Substitutions in a nanobody against a bacterial DUF1843 domain-containing protein

The starting design is a 120-residue nanobody that lies against a largely helical bacterial DUF1843 domain-containing protein, using its framework, CDR2 and CDR3. All structures and effects on binding described here are computed predictions, not laboratory measurements.

Target sequence: METSELAKILVALGCPSEKSSEMAAQLDKRAKQLAEQKSRAYDEALQHLLQLMKQGWAAQDRSQ

Starting binder: EVQLVESGGGLVQPGGSLRLSCAASGFTFSDAYMHWVRQAPGKGLEWIGRISDSGSTVYAPSLKSLVTISRDNSKNTLYLQMNSLRAEDTATYYCVRALDFGGRFFYPHWGQGTTVTVSS

A model of the two together, with the target as the first chain:
């Protein structure tokens, strides 16, 4: 996925727009690393990373 | 440059204990929320827990009786203590620095991981 599309997704999820390009680059880099390390498609690795964010957010909400 | 280096992984027998470490540099460690995540072979990413800048911890419900996260700010080091290890705990374990925007964590900075294998 292009980083400009990732940046839009991150803004929709709550990332400030002025940080979104850097955060999208980091997310793209991590998805590529995971795809290579675990022999998975990029889209699957990216999906796992987005699901991980949701796990952390739900746990934080419960602790409040 | 943010760097996170996990260590302490290896082969352990079922029922055993293991402590993982994560050496951090390139940011103010004492201000950061630090997270542990893992990925078992063939599985997605699983959130284990996090420790706040003040030392407050939150864990995944399925793991909270088995794991303890701690930090030593004087050594810029994050720890994960794991007890009563089982075969399903076999995974690569990652140290992650989170950024918090509006109560939502984003995970831009990851270590390379340390592998734990639980096998008889």
């Amino acid at each position: 996925m292009e980083t400009s599309e990732l940046a839009k997704i991150l803004v929709a999820l709550g990332c400030p727009s002025e940080k979104s390009s850097e955060m999208a680059a980091q997310l793209d880099k991590r998805a590529k690393q995971l795809a290579e390390q675990k022999s998975r498609a990029y889209d699957e690795a990216l999906q796992h990373l987005l699901q991980l964010m949701k796990q952390g957010w739900a746990a934080q909400d419960r602790s409040q | 440059e943010v760097q996170l280096v996990e260590s302490g992984g290896g082969l352990v027998q079922p029922g055993g204990s293991l402590r993982l470490s994560c050496a951090a540099s390139g940011f103010t460690f004492s201000d950061a929320y630090m997270h542990w995540v893992r990925q078992a072979p063939g599985k997605g990413l699983e959130w284990i827990g996090r420790i706040s800048d003040s030392g407050s911890t939150v864990y995944a419900p399925s793991l909270k009786s088995l794991v303890t996260i701690s930090r030593d700010n004087s050594k810029n080091t994050l720890y994960l203590q794991m007890n009563s290890l089982r075969a399903e705990d076999t995974a690569t374990y990652y140290c992650v620095r989170a950024l918090d925007f509006g109560g939502r964590f984003f995970y831009p900075h990851w270590g390379q991981g340390t592998t734990v294998t639980v096998s008889s």

Numbering runs sequentially along each chain, not by an antibody scheme. The binder's Val37, Leu45, Trp47 and Trp110 gather around target Leu52. CDR2 meets target Ala59, Gln60 and Ser63, while CDR3 covers the target's Gly14 to Pro16 loop, Met23, Met53 and Trp57. Each step modifies the incumbent, the best design so far, and substitutions carry forward only where stated.

Step 1 puts threonine in place of binder Arg104 in CDR3 and ranks far lower. The arginine hydrogen-bonds to the backbone of target Leu13 and rests against Trp57. Threonine is probably too short for this role, though the variant cannot be placed reliably on the target.

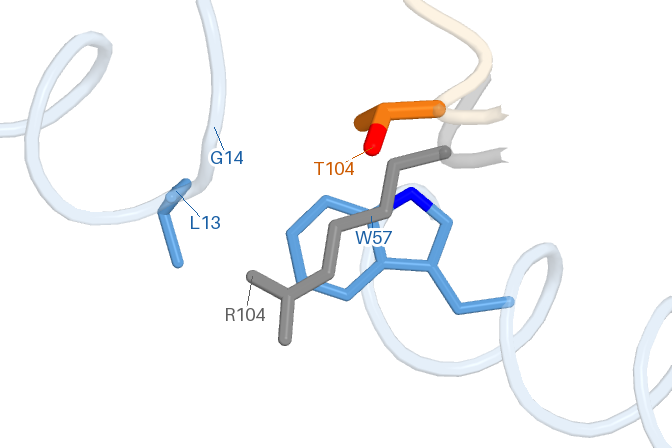
Threonine in place of Arg104 near target Leu13, Gly14 and Trp57, with the old side chain gray, the new one orange and target residues blue. Only one of the repeated predictions is pictured each time, with dashes for its possible hydrogen bonds; the text counts only contacts that most of the models share.

Step 2 combines serine in place of binder Arg50 with isoleucine in place of Phe105, and predicted affinity decreases sharply. Arg50 hydrogen-bonds to target Gln60, while Phe105 touches Gln60 and makes a backbone hydrogen bond to Trp57. The variant yields no dependable complex, and neither substitution can be blamed alone.

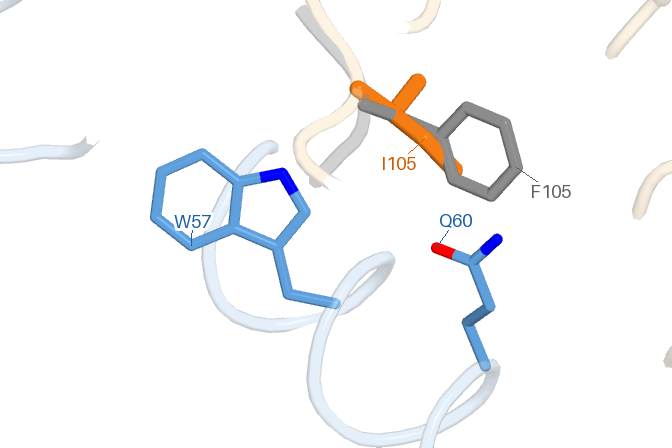
Isoleucine in place of Phe105, with target Trp57 and Gln60.

With leucine in place of binder Phe101, step 3 ranks lower. Leucine keeps the ring's contacts with target Lys19 and Met23 but loses Cys15 and Pro16, suggesting that a broad aromatic face covers this patch better.

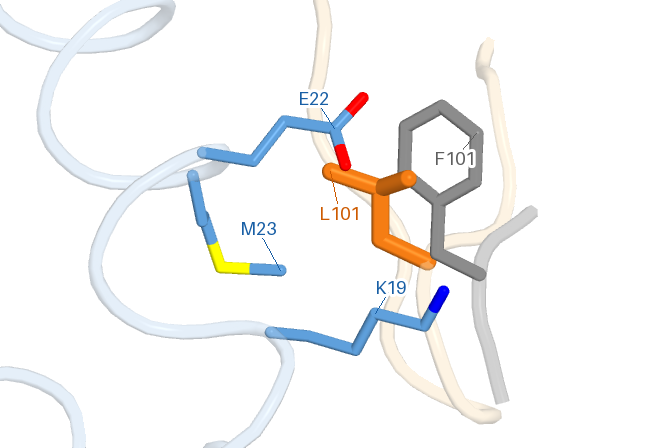
Leucine in place of Phe101 near target Lys19, Glu22 and Met23, with the old binder laid onto the new pose.

Step 4, proline in place of binder Arg50 in CDR2, is strongly disfavored by the calculation. The hydrogen bond to target Gln60 disappears, as does binder Leu99's contact with target Met23. Proline has no donor to offer and may also strain the local backbone.

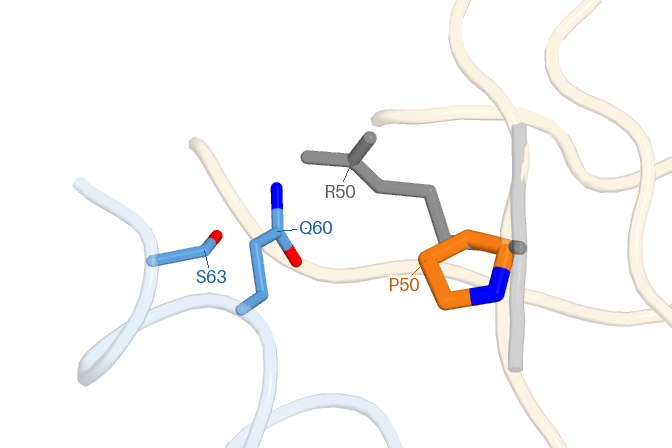
Proline in place of Arg50, with target Gln60 and Ser63.

In step 5, aspartate in place of binder Tyr107 greatly decreases predicted affinity. Tyrosine lies against target Leu52 and Met53, a nonpolar surface where burying a charge would probably be costly. The variant's position on the target is uncertain.

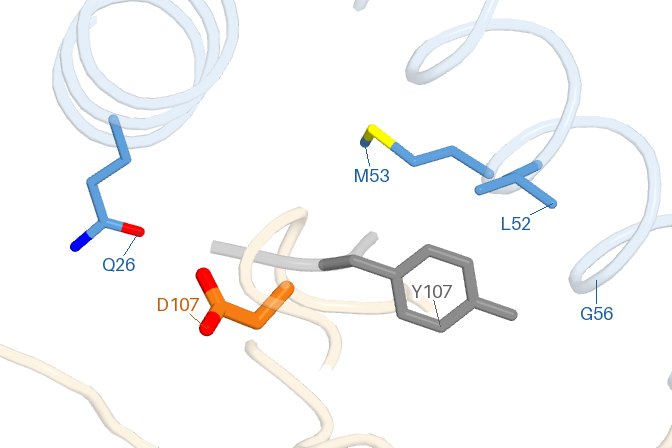
Aspartate in place of Tyr107, with target Gln26, Leu52, Met53 and Gly56.

Step 6 puts tyrosine in place of binder Phe106 and glutamine in place of His109, and ranks lower. Tyrosine keeps target Cys15, Met23, Met53 and Trp57 but loses Leu10, Leu13 and Gly14, while position 109 gives up a faint contact with Gln26. The hydroxyl may fit this mostly nonpolar site poorly, although its effect is not isolated.

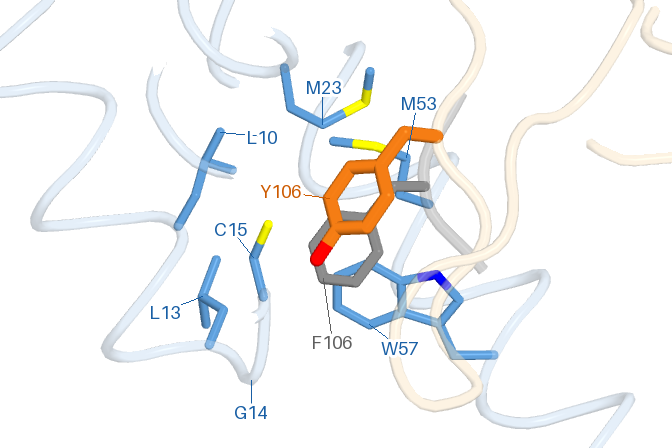
Tyrosine in place of Phe106 among target Leu10, Leu13, Cys15, Met23, Met53 and Trp57.

Step 7 puts glutamine in place of binder Arg50 and leucine in place of Val58, and ranks higher. Glutamine preserves the hydrogen bond to target Gln60 and also nestles against it. Leucine reaches Gln60 while retaining Ala59 and Ser63. A closer fit around Gln60 may explain the gain, though contacts also shift elsewhere and the credit belongs to the pair. Both substitutions enter the incumbent.

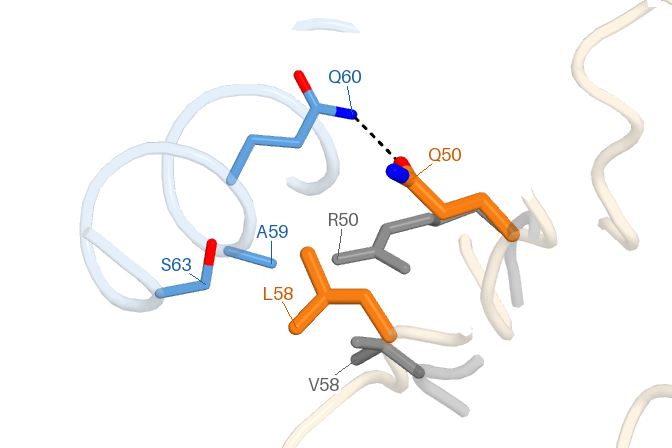
Glutamine in place of Arg50 and leucine in place of Val58, with target Ala59, Gln60 and Ser63.

Asparagine in place of binder Phe105 and tryptophan in place of Tyr107 make step 8 rank far lower. Asparagine keeps the backbone hydrogen bond to target Trp57 but loses Gln60, while tryptophan still meets Leu52 and Met53. The binder shifts, and its Leu45 and Trp47 lose their backbone hydrogen bonds to target Gln55, so the disturbance appears to spread beyond CDR3.

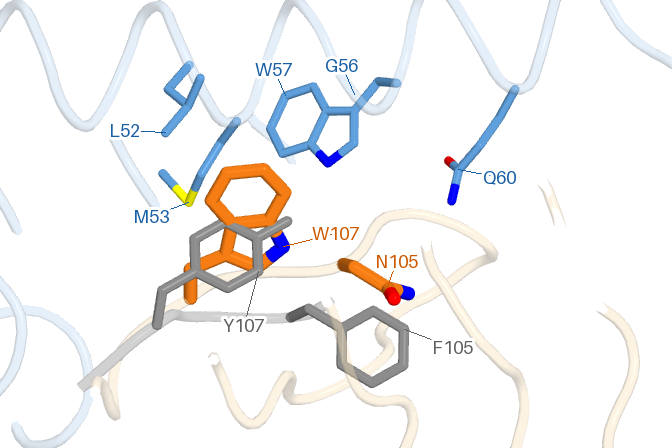
Asparagine in place of Phe105 and tryptophan in place of Tyr107, with target Leu52, Met53, Trp57 and Gln60.

Step 9 pairs leucine in place of binder Gly102 with tyrosine in place of Phe106, and the calculation strongly disfavors it. Leucine settles against target Pro16, which glycine only grazes. Phe106 in this incumbent meets target Met23, Gln26, Leu27 and Met53, and tyrosine loses Leu27 and Met53. Nonpolar contact again shrinks, though losing glycine's flexibility could matter too.

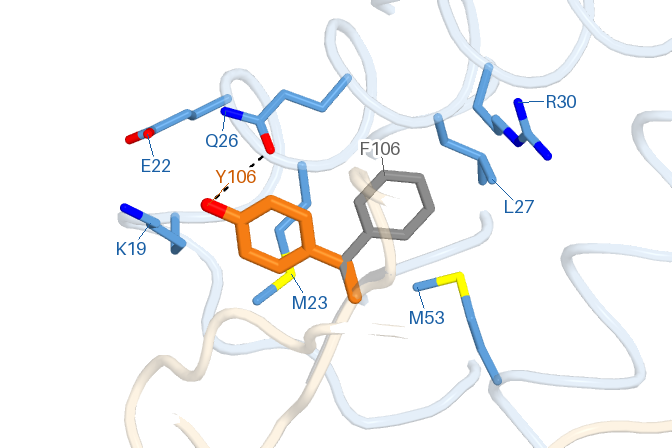
Tyrosine in place of Phe106, with target Met23, Gln26, Leu27 and Met53.

With lysine in place of binder Arg104 in step 10, predicted affinity decreases steeply. Contact with target Trp57 survives, but the incumbent's hydrogen bond to the Gly14 backbone and salt bridge with Asp61 do not. Positive charge alone seems unable to replace arginine's broad, hydrogen-bonding guanidinium group.

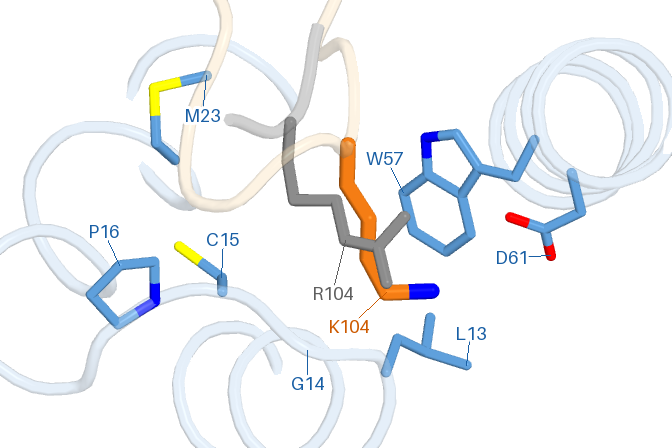
Lysine in place of Arg104, with target Gly14, Trp57 and Asp61.

Step 11, arginine in place of binder Gln50 with isoleucine in place of Phe101, ranks far lower. The restored arginine fails to hold target Gln60, while isoleucine keeps Glu22 and Met23 and adds Lys19. Losing Gln60 is a plausible cause, but removing the ring may contribute.

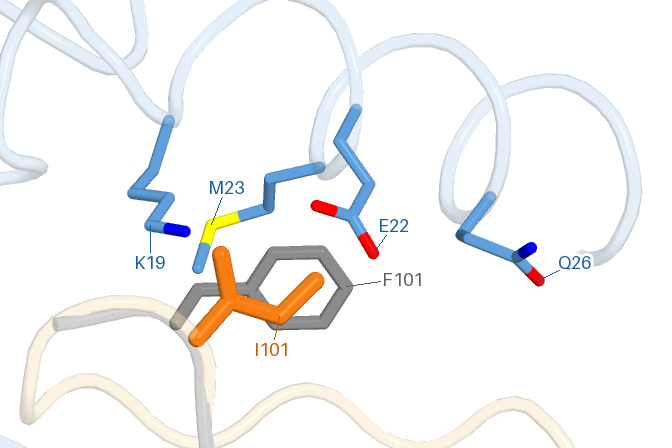
Isoleucine in place of Phe101, with target Lys19, Glu22 and Met23.

Step 12 puts leucine in place of both binder Gly102 and Arg104 and is heavily disfavored by the calculation. No trustworthy arrangement emerges. Gly102 only brushes target Pro16 and Lys19, whereas Arg104 makes polar links to Gly14 and Asp61 that a leucine side chain cannot, which may explain much of the decline.

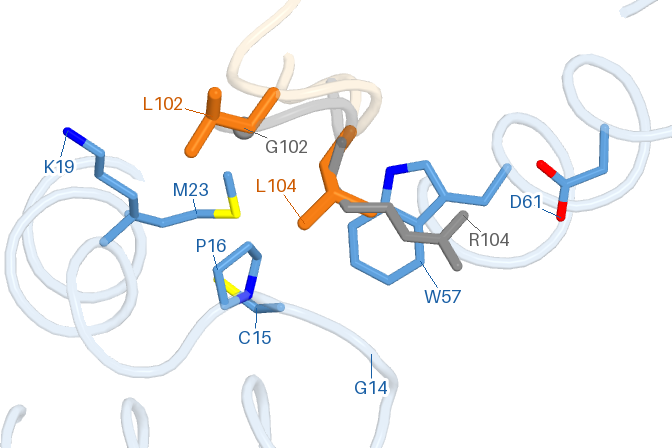
Leucine in place of Gly102 and Arg104, with target Gly14, Pro16, Lys19, Trp57 and Asp61.

In step 13, tyrosine in place of binder Phe101 and aspartate in place of Tyr107 greatly decrease predicted affinity. Phe101 normally meets target Glu22 and Met23, but the new contacts are too uncertain to read. Given step 5, a charge beside target Leu52 and Met53 could suffice, so this says little about tyrosine at 101.

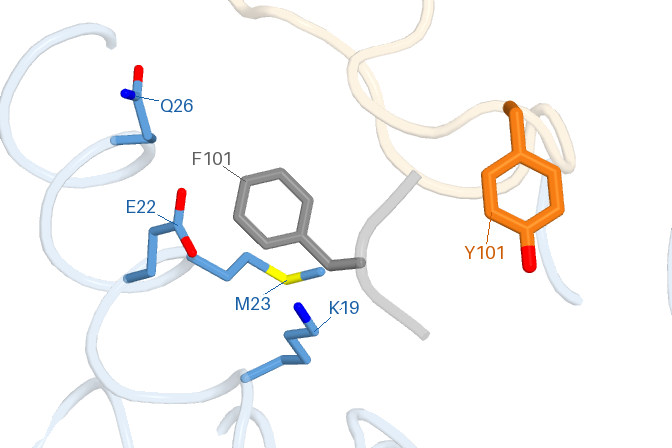
Tyrosine in place of Phe101 near target Lys19, Glu22 and Met23, with the variant laid onto the earlier design's pose.

Step 14 has glutamate in place of binder Phe101 and leucine in place of Arg104, and ranks far lower. The complex is not reliably predicted. Glutamate could be repelled by target Glu22, and leucine cannot pair with Asp61, but these effects are not separated.

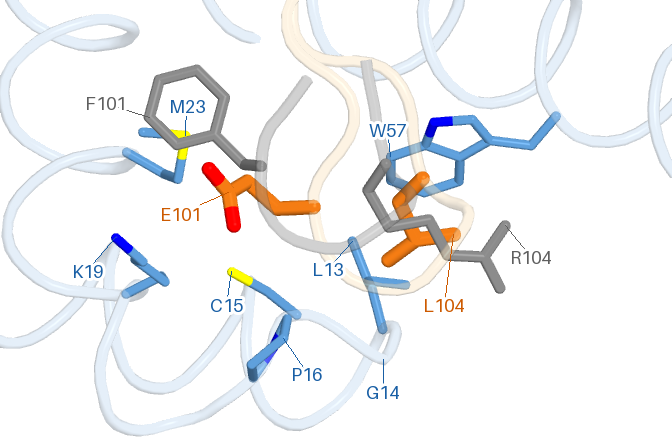
Glutamate in place of Phe101 and leucine in place of Arg104, with target Gly14, Lys19, Met23 and Trp57.

With threonine in place of binder Pro108 in step 15, predicted affinity increases. Proline only skims target Gln26, whereas threonine sits against Met23. Binder Leu99 also gains Met23, Asp100 hydrogen-bonds to target Gln60, and Phe101 reaches target Pro16, although some framework contacts go. Removing proline's constraint may let CDR3 settle better. Thr108 joins the incumbent.

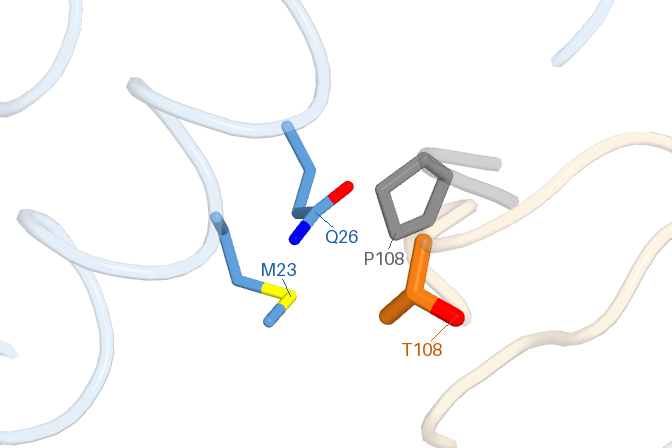
Threonine in place of Pro108 near target Met23 and Gln26, with the old binder laid onto the new pose.

Step 16, tyrosine in place of binder Leu58 with valine in place of Phe106, ranks far lower. Tyrosine loses target Ala59. Valine keeps target Met23 but trades Leu10, Gly14, Cys15 and Trp57 for Gln26, Leu27 and Met53. It may be too small to fill the ring's site, though either substitution could be responsible.

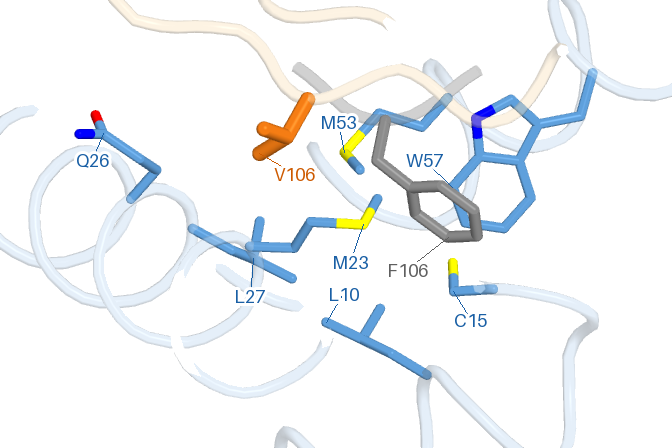
Valine in place of Phe106, with target Leu10, Cys15, Met23, Leu27, Met53 and Trp57.

Step 17 puts proline in place of binder Tyr107 and is favored by the calculation. Proline keeps target Met53 and releases Leu52, which binder Trp47 regains, while binder Leu45 picks up target His48 and Leu49. Compact and, unlike aspartate, uncharged, proline may let the framework sit closer. Pro107 passes into the incumbent.

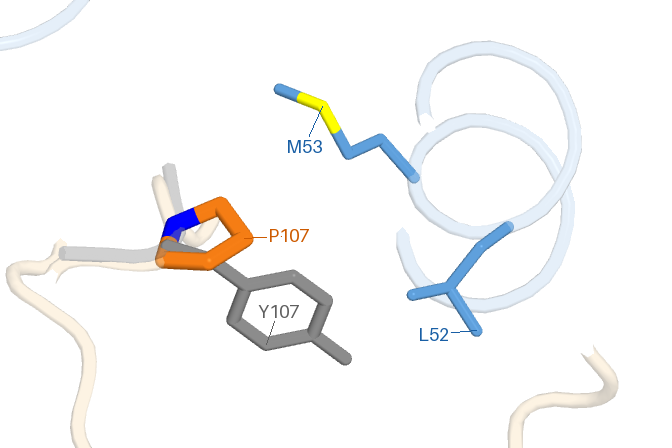
Proline in place of Tyr107, with target Leu52 and Met53.

In step 18, asparagine in place of binder Arg104 sharply decreases predicted affinity. Like the incumbent's arginine, it hydrogen-bonds to the backbone of target Leu13 and touches Trp57, but the salt bridge with Asp61 is gone. Binder Leu99 and Phe101 also lose target Met23, suggesting that arginine's reach and charge help position the loop.

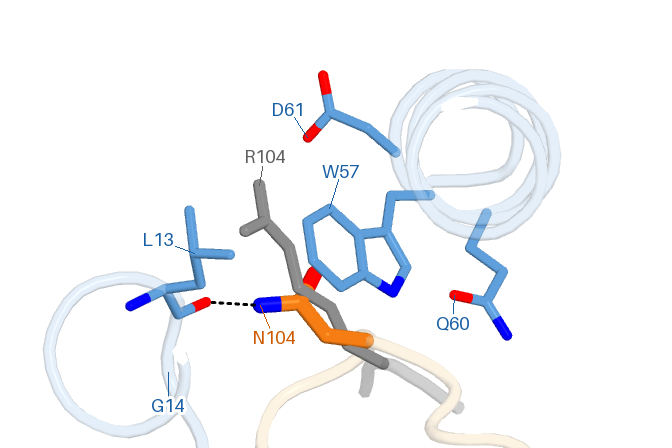
Asparagine in place of Arg104, with target Leu13, Trp57 and Asp61.

The best design overall comes from step 17 and carries Gln50, Leu58, Pro107 and Thr108. It ranks far higher than the start, and its interface is predicted with confidence.

Final binder: EVQLVESGGGLVQPGGSLRLSCAASGFTFSDAYMHWVRQAPGKGLEWIGQISDSGSTLYAPSLKSLVTISRDNSKNTLYLQMNSLRAEDTATYYCVRALDFGGRFFPTHWGQGTTVTVSS

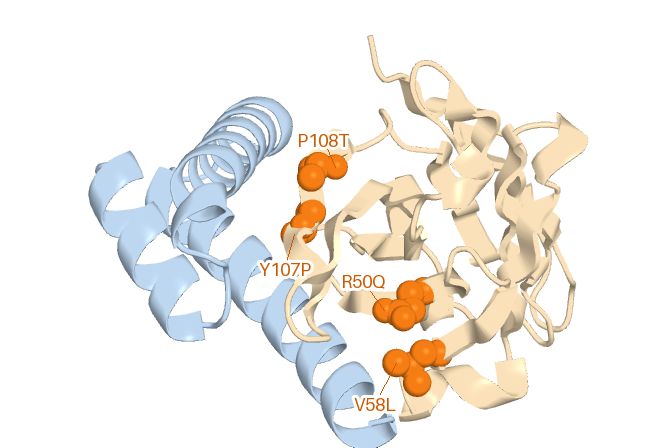
The final complex, with the target pale blue, the binder pale orange and side chains that differ from the start as orange spheres.

The predictions favor a binder whose hydrophobic framework residues Val37, Leu45, Trp47 and Trp110 surround target Leu52, supported by backbone hydrogen bonds to Gln55. Around target Gln60, they favor a neutral hydrogen-bonding glutamine at binder position 50 together with leucine at 58. In CDR3, they favor arginine at 104 to link the target's Leu13 backbone, Trp57 and Asp61, and phenylalanine at 101 to cover Cys15, Pro16 and Met23. Phenylalanines at 105 and 106, beside target Met53 and Trp57, also appear worth keeping, although they are changed only in paired substitutions. Compact proline at 107 and threonine at 108 suit target Met53 and Met23, respectively. The calculations argue against replacing binder Arg104, even with lysine, against swapping the ring at 101 for an aliphatic chain, and against proline at 50 or a negative charge at 107.